# Side-chain edits to a nanobody designed against a Bacteroidota DUF2442 domain-containing protein

Target sequence: MRTLAVTEAEYIDQYRLRVTFSDETSQVIDFGPFLLIHPHPQHDKYRKLANFKRFKAERGNVVWGRDWDLIFPVAQLHQGYVGPAVY

Starting nanobody (VHH) sequence: DVQLVESGGGLVQAGGSLRLSCAASGFTFSDSRMYWGRQAPGKGREWVSDISSDGSDTYYASSVKGRFTISRDNAKNTLYLQMNNLKPEDTALYYCVKIMIIDDIGYAVWGQGTQVTVSS

A model of the two together, with the target as the first chain:
């Protein structure tokens, strides 16, 4: 039994990353809908691609910012999407 | 100059169906991921669905999954949303959306929207 975790993240283009998981699968994830269709003051700085590109694969997650300002459930990423919560 | 023109909205009884269309111009439609968004009265904008450039991957908000179907016709530069089993909470202005990158900053381009009103 293995905990699902992110092992690698790679920038593709725009707001898309290739994310590799501990089960050796990978997904292409589009973060554009979260960032641009649901704007939020805490996340708006990541609309600038230079800021978006400063993601890290850290402790099994894809994270942004030194305080982990932006983070997504690993299971959601594993299913291949970053849909915002229904509002 | 990107243009997105939605149509097909209207007044419908709960349980009914509508099909929305979005005519797209000013960009290479067949190379672009396309999105539907909506805004209910007094609420913020909400992502509804999106579809990859070739139509092979589709995604839905949990509130509409199983009831709405996104599709596209790249030969006609047209995006569609088939809405079945409509509920009063689906009442909203529905938008076709494209994401653009200008000077390293992302922007969502929204059409003018088409009104969907679902009566109980």
């Amino acid at each position: 039994m293995r905990t699902l975790a992110v092992t690698e993240a790679e920038y593709i283009d725009q707001y898309r990353l290739r994310v590799t998981f501990s089960d050796e699968t990978s997904q292409v994830i589009d973060f554009g809908p979260f960032l641009l269709i649901h704007p939020h003051p805490q996340h708006d700085k990541y609309r600038k691609l230079a800021n978006f590109k400063r993601f890290k694969a850290e402790r099994g997650n894809v994270v942004w910012g030194r305080d982990w300002d932006l983070i997504f459930p690993v299971a959601q990423l594993h299913q291949g999407y970053v849909g915002p919560a229904v509002y | 100059d990107v243009q997105l023109v939605e149509s097909g909205g209207g007044l419908v009884q709960a349980g009914g169906s509508l099909r929305l269309s979005c005519a797209a111009s000013g960009f290479t439609f067949s190379d672009s991921r396309m999105y539907w968004g909506r805004q209910a009265p007094g609420k913020g904008r909400e992502w509804v669905s999106d579809i990859s450039s070739d139509g092979s991957d589709t995604y839905y908000a949990s509130s509409v999954k199983g009831r709405f179907t996104i599709s596209r016709d790249n030969a006609k530069n047209t995006l569609y949303l088939q809405m079945n089993n409509l509920k009063p909470e689906d009442t909203a202005l529905y938008y076709c959306v494209k994401i653009m990158i200008i000077d390293d900053i992302g922007y969502a381009v929204w059409g003018q929207g088409t009104q969907v009103t679902v009566s109980s």

The site on this DUF2442 protein combines a nonpolar helical patch (Gly32, Pro33, Leu36, Ile37), a strand bearing Asp30, and a surface formed by Tyr15 and Arg47 through Ala50. The binder's CDR1 meets Asp30, its framework tryptophans lie against the patch, and its CDR3 extends from the patch to Ala50. Numbering is sequential along each chain and follows no antibody scheme. All structures and outcomes here are computed predictions, not measurements.

## Trial 1. Positions 106 and 108

With phenylalanine in place of Gly106 and isoleucine in place of Ala108, the binder is predicted to grip the target far more loosely than the starting design does. The Gly106 backbone hydrogen-bonds to target Tyr15 and Arg47, while Ala108 grazes target Leu36. The variant cannot be placed reliably; added bulk may obstruct that close backbone approach.

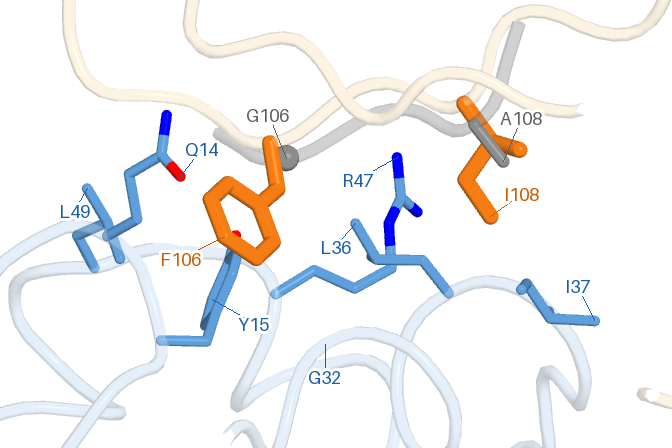
Phe106 and Ala108's replacement Ile108 (orange) are laid onto the earlier pose, with the old residues in gray and target residues, including Tyr15, Leu36 and Arg47, in blue. Throughout, dashed lines are the polar contacts of just the one model drawn; a bond that most other predictions lack is treated as absent in the text.

## Trial 2. Positions 33 and 97

Relative to the current lead, still the starting design, glutamate in place of Arg33 and tyrosine in place of Val97 make a poorer predicted binder. Arg33 forms a salt bridge with target Asp30, and Val97 has no lasting contact. The new pose is uncertain, but glutamate could repel Asp30, or tyrosine could crowd the base of CDR3.

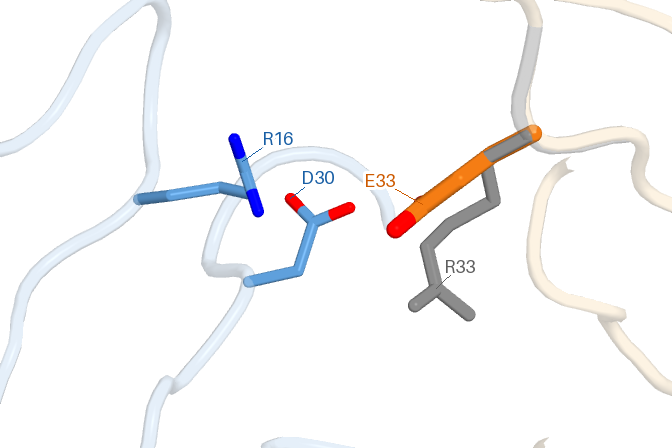
Glutamate in place of Arg33 is laid onto the earlier pose beside target Arg16 and Asp30.

## Trial 3. Positions 99 and 105

According to the prediction, the variant with arginine in place of Ile99 and leucine in place of Ile105 binds far worse than the current lead. Ile99 rests on target Gly32 and Leu36, and Ile105 on target Arg47 and Lys48. No dependable pose emerges. Burying a charge against the nonpolar patch is a plausible cause, though neither edit is isolated here.

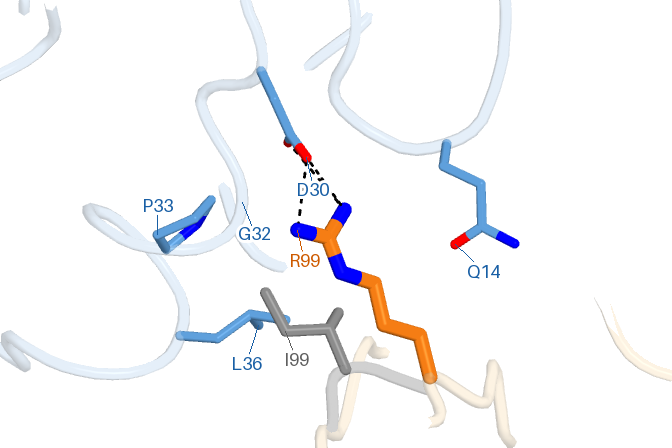
Arginine in place of Ile99 is shown with target Gly32, Pro33 and Leu36.

## Trial 4. Positions 35 and 59

Histidine in place of Tyr35, with threonine in place of Tyr59, is likely a setback. Histidine keeps Tyr35's contact with target Pro33 but loses its hydrogen bond to target Asp30, perhaps for lack of reach. Threonine gives up a faint contact with target Gly80.

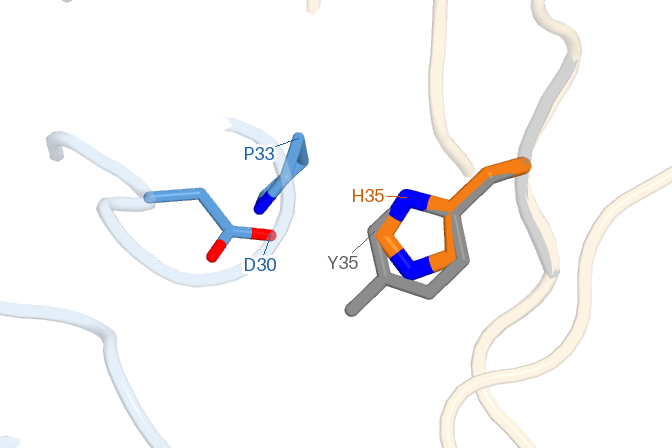
Histidine in place of Tyr35 appears with target Asp30 and Pro33, the old binder laid onto the new pose.

## Trial 5. Position 105

Once aspartate is put in place of Ile105, the binder is expected to hold the target far more loosely than the current lead does. Isoleucine lies against target Arg47 and Lys48, whereas the variant finds no convincing placement. Although both neighbours are positive, a short carboxylate side chain probably covers their hydrocarbon stems poorly.

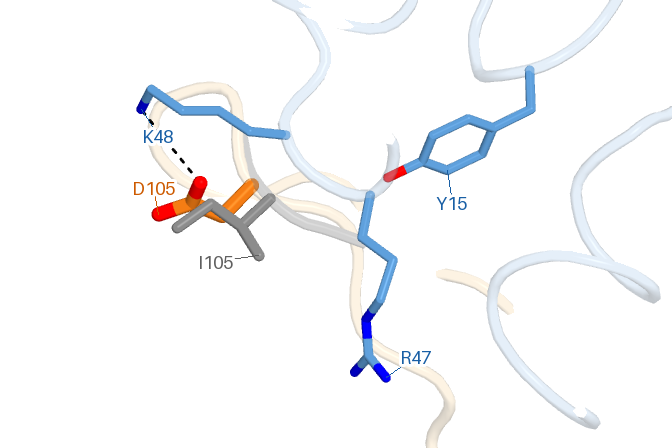
Aspartate in place of Ile105 is shown with target Tyr15, Arg47 and Lys48.

## Trial 6. Positions 35 and 104

Relative to the current lead, tryptophan in place of Tyr35 and tyrosine in place of Asp104 make a much poorer predicted binder. Tyr35 hydrogen-bonds to target Asp30, and Asp104 to the target backbone at Leu49 and Ala50. Either larger ring could disrupt these bonds, but the new pose is too uncertain to tell.

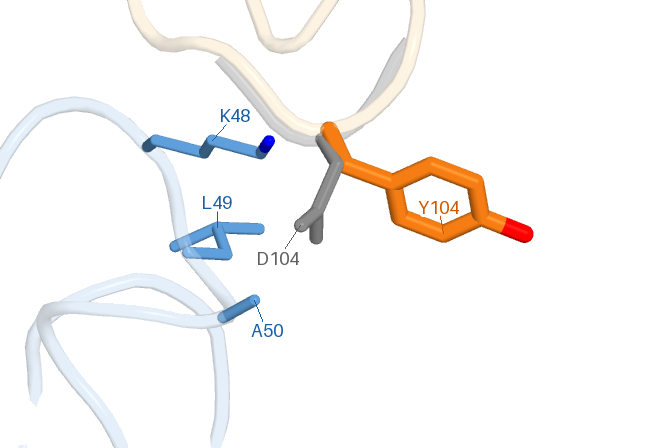
Tyrosine in place of Asp104 is shown with target Lys48, Leu49 and Ala50.

## Trial 7. Positions 35 and 97

As modelled, the variant with valine in place of Tyr35 and tyrosine in place of Val97 binds worse than the current lead. Its placement is unresolved. Valine lacks the ring and hydroxyl that meet target Pro33 and Asp30, although the tyrosine, shared with trial 2, may also contribute.

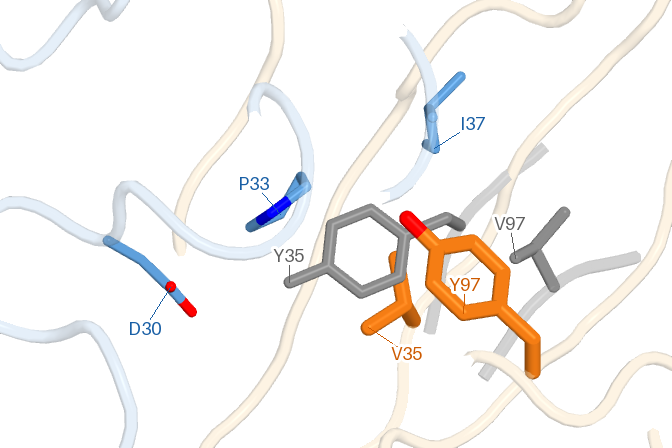
Valine in place of Tyr35 and tyrosine in place of Val97 appear with target Asp30, Pro33 and Ile37.

## Trial 8. Position 59

Valine in place of Tyr59 is likely a wash, and the starting design remains the current lead. The marginal contact with target Gly80 disappears, and changes elsewhere may cancel out. A salt bridge from binder Asp57 to target Arg16 replaces that from binder Arg33 to target Asp30, and binder Arg45 takes over from Trp47 against target Ile37.

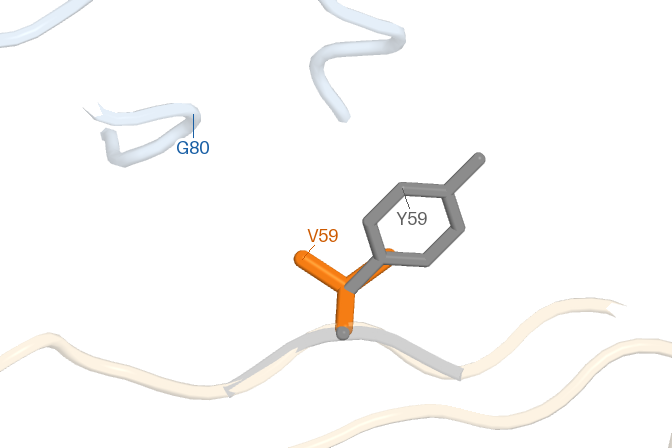
Valine in place of Tyr59 appears with target Gly80, the old binder laid onto the new pose.

## Trial 9. Positions 105 and 106

With aspartate in place of Ile105 and alanine in place of Gly106, the predicted grip is far looser than the current lead's. Both original residues engage target Arg47, and the variant has no trustworthy pose. Aspartate alone causes a large loss in trial 5, so alanine's effect is unknown.

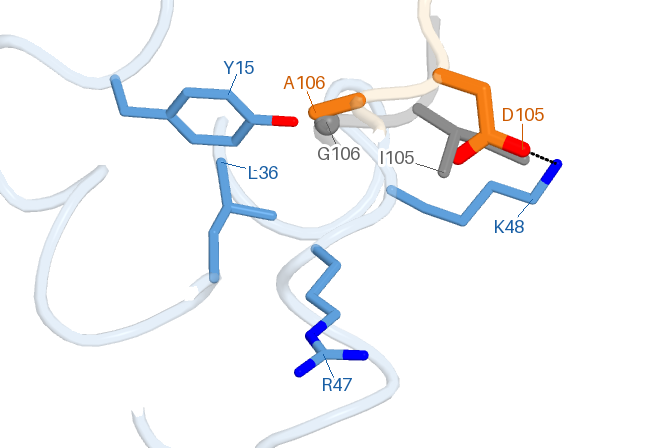
Aspartate in place of Ile105 and alanine in place of Gly106 appear with target Tyr15, Arg47 and Lys48.

## Trial 10. Position 33

Relative to the current lead, serine in place of Arg33 makes a better predicted binder, and the edit is carried forward. Serine surrenders the salt bridge to target Asp30 and only brushes target Gln14 and Arg16. However, binder Asp57 now pairs with Arg16, and binder Tyr59 settles against Asp30. Removing a long positive side chain near Arg16 may allow this closer fit.

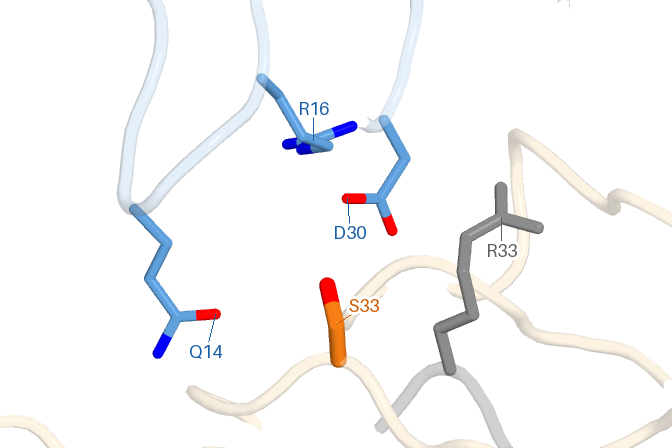
Serine in place of Arg33 is shown with target Gln14, Arg16 and Asp30.

## Trial 11. Positions 99 and 101

According to the prediction, the variant with phenylalanine in place of Ile99 and asparagine in place of Ile101 binds better than the current lead, and both edits are kept. In the outgoing lead, Ile99 touches only target Leu36; the broader ring also covers Gly32, Pro33 and Ile37. Asn101 exchanges packing on target Tyr15 for a hydrogen bond. Binder Ser33 and Asp104 gain hydrogen bonds to target Gln14 and the Leu49 backbone, respectively. Either edit could account for the gain.

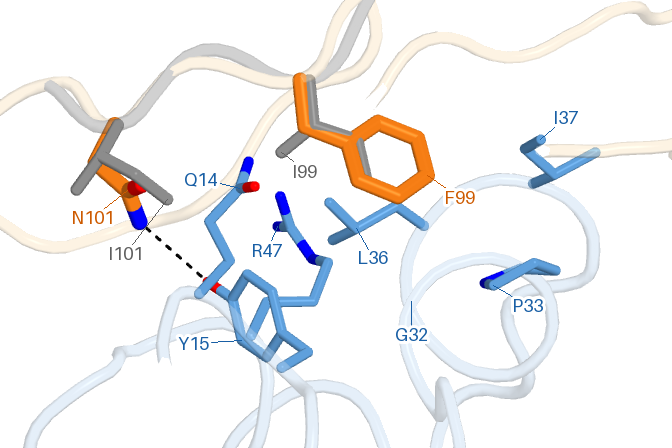
Phenylalanine in place of Ile99 and asparagine in place of Ile101 appear with target Tyr15, Pro33, Leu36 and Ile37.

## Trial 12. Position 50

Histidine in place of Asp50 is likely a large setback. It replaces a close approach of like charges with packing on target Asp30, and binder Arg45 gains a backbone hydrogen bond to target His38. Yet binder Ser33, Asp57 and Tyr59 lose their respective contacts with target Gln14, Arg16 and Asp30, suggesting that the ring displaces this side of the interface.

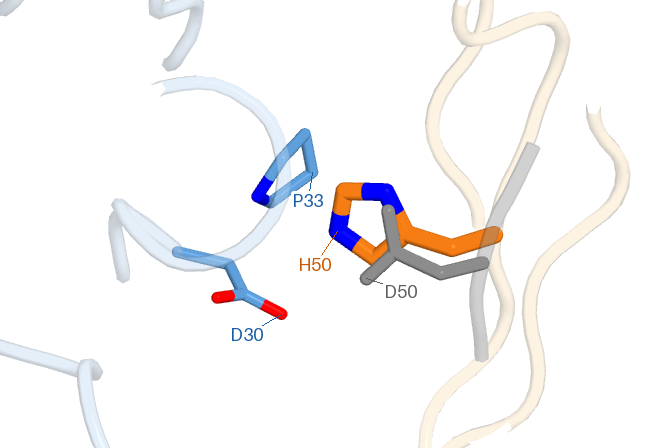
Histidine in place of Asp50 is shown with target Asp30 and Pro33.

## Trial 13. Position 105

Once leucine is put in place of Ile105, the binder is expected to grip about as tightly as the current lead does, and the edit is not kept. Both isomers lie against target Arg47 and Lys48, so branching seems unimportant. This points to Arg99 as the main liability in trial 3.

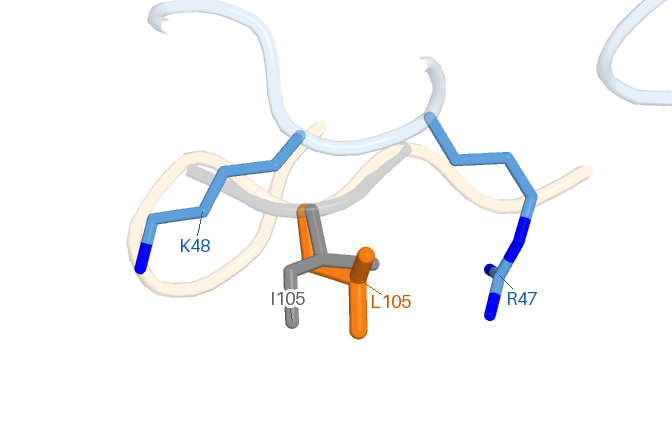
Leucine in place of Ile105 is shown with target Arg47 and Lys48.

## Trial 14. Position 104

Relative to the current lead, tryptophan in place of Asp104 makes a far poorer predicted binder. Aspartate nestles against target Lys48 and Leu49 and hydrogen-bonds to the backbone of Leu49 and Ala50, possibly capping the start of a helix. Tryptophan retains only the bond between main chains at Leu49.

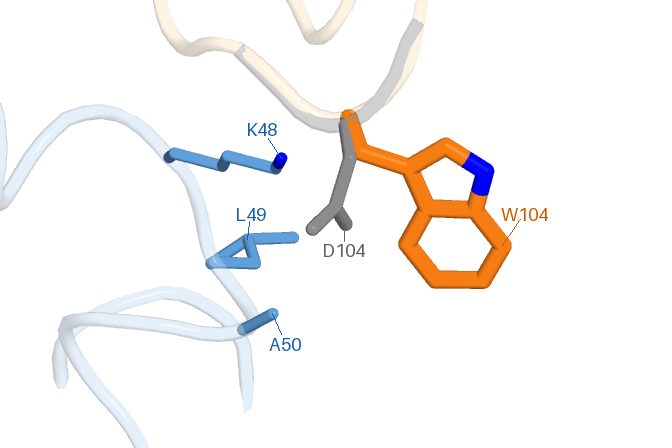
Tryptophan in place of Asp104 is shown with target Lys48, Leu49 and Ala50.

## Trial 15. Position 104

As modelled, the variant with leucine in place of Asp104 binds far worse than the current lead. Again, only the main-chain bond to target Leu49 survives. Leucine is much nearer aspartate in size, so the missing carboxylate probably matters more than bulk.

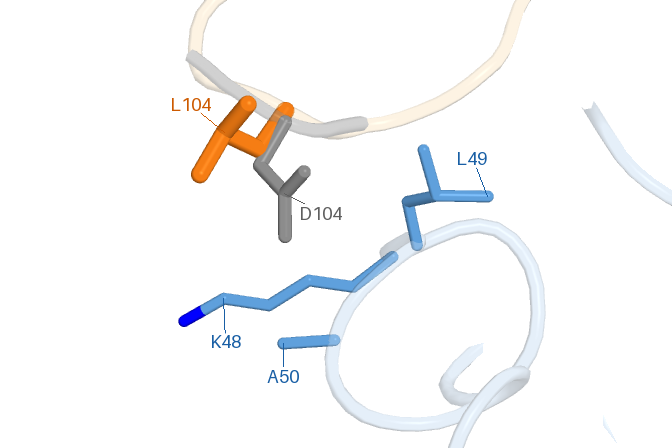
Leucine in place of Asp104 is shown with target Lys48, Leu49 and Ala50.

## Trial 16. Positions 32 and 105

Threonine in place of Ser32, with glutamine in place of Ile105, is likely neutral, and neither edit is kept. Threonine adds a glancing contact with target Gln14. Glutamine leaves target Lys48 but stays against Arg47, perhaps through its methylene groups, while binder Gly106 loses its hydrogen bond to target Tyr15.

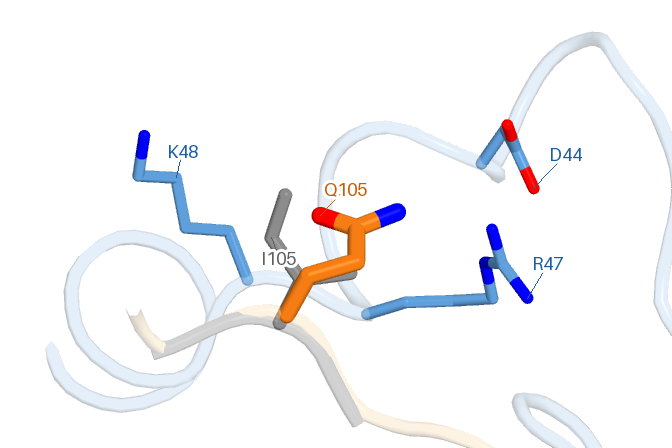
Glutamine in place of Ile105 is shown with target Asp44, Arg47 and Lys48.

## Trial 17. Positions 33 and 101

With asparagine in place of Ser33 and tyrosine in place of Asn101, the binder is predicted to grip more tightly than the current lead does, and both edits are kept. Asn33 preserves the hydrogen bond to target Gln14, rests against it and also bonds to target Asp13. Tyr101 trades a hydrogen bond to target Tyr15 for one to Gln14 and lies against target Tyr15 and Leu49. Binder Tyr35 gains contact with target Ile37, Tyr59 bonds to target Arg16, and Phe99 exchanges target Pro33 for Tyr15. Greater reach may help at both edited positions, but their contributions are not separated.

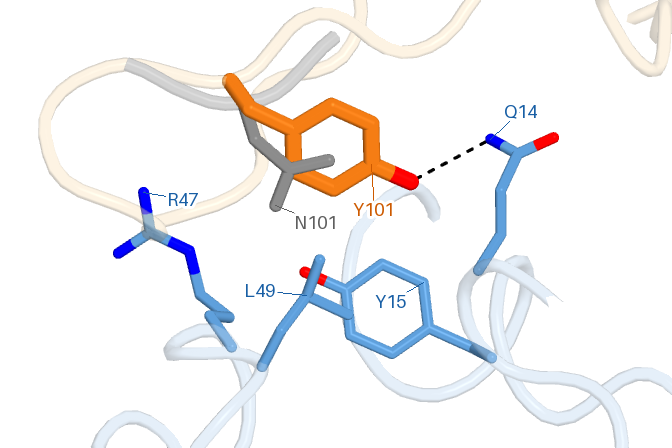
Tyrosine in place of Asn101 is shown with target Gln14, Tyr15 and Leu49.

## The final design and what the target favors

The best design comes from trial 17. It differs from the start by Asn33, Phe99 and Tyr101 and is predicted to bind far better, with a confidently modelled interface.

Final sequence: DVQLVESGGGLVQAGGSLRLSCAASGFTFSDSNMYWGRQAPGKGREWVSDISSDGSDTYYASSVKGRFTISRDNAKNTLYLQMNNLKPEDTALYYCVKFMYIDDIGYAVWGQGTQVTVSS

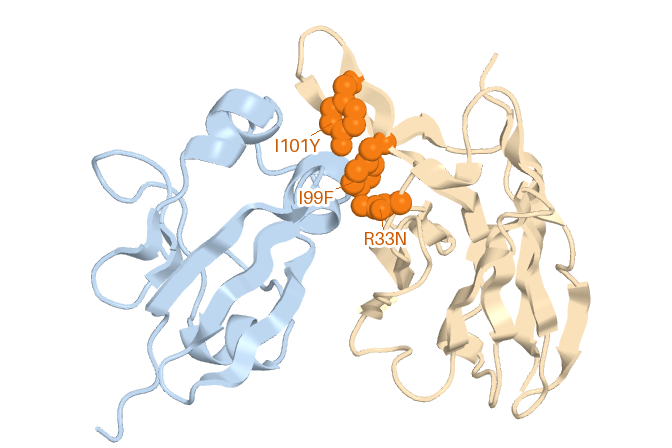
The final complex shows the target in pale blue and the binder in pale orange, with side chains that differ from the start as orange spheres.

In CDR3, the predictions favor an aromatic ring at binder position 99 over the nonpolar patch and tyrosine at 101 against target Tyr15 and Leu49, although each is tested only alongside another edit. They also favor aspartate at 104 to bond with the target backbone and a side chain at 105 that can lie along target Arg47: isoleucine, leucine or apparently glutamine. Gly106 supplies backbone hydrogen bonds and seems worth keeping, though it is never edited alone.

Elsewhere on the binder, they favor a small, neutral polar residue at 33 and tyrosine at 35 to reach target Asp30. Binder Asp57 and Tyr59 engage target Arg16, while binder Trp47 and Trp110 cover target Ile37. The predictions argue against hydrophobic replacements at 104, aspartate at 105, probably arginine at 99, and histidine at 50, even though it removes an apparent charge conflict.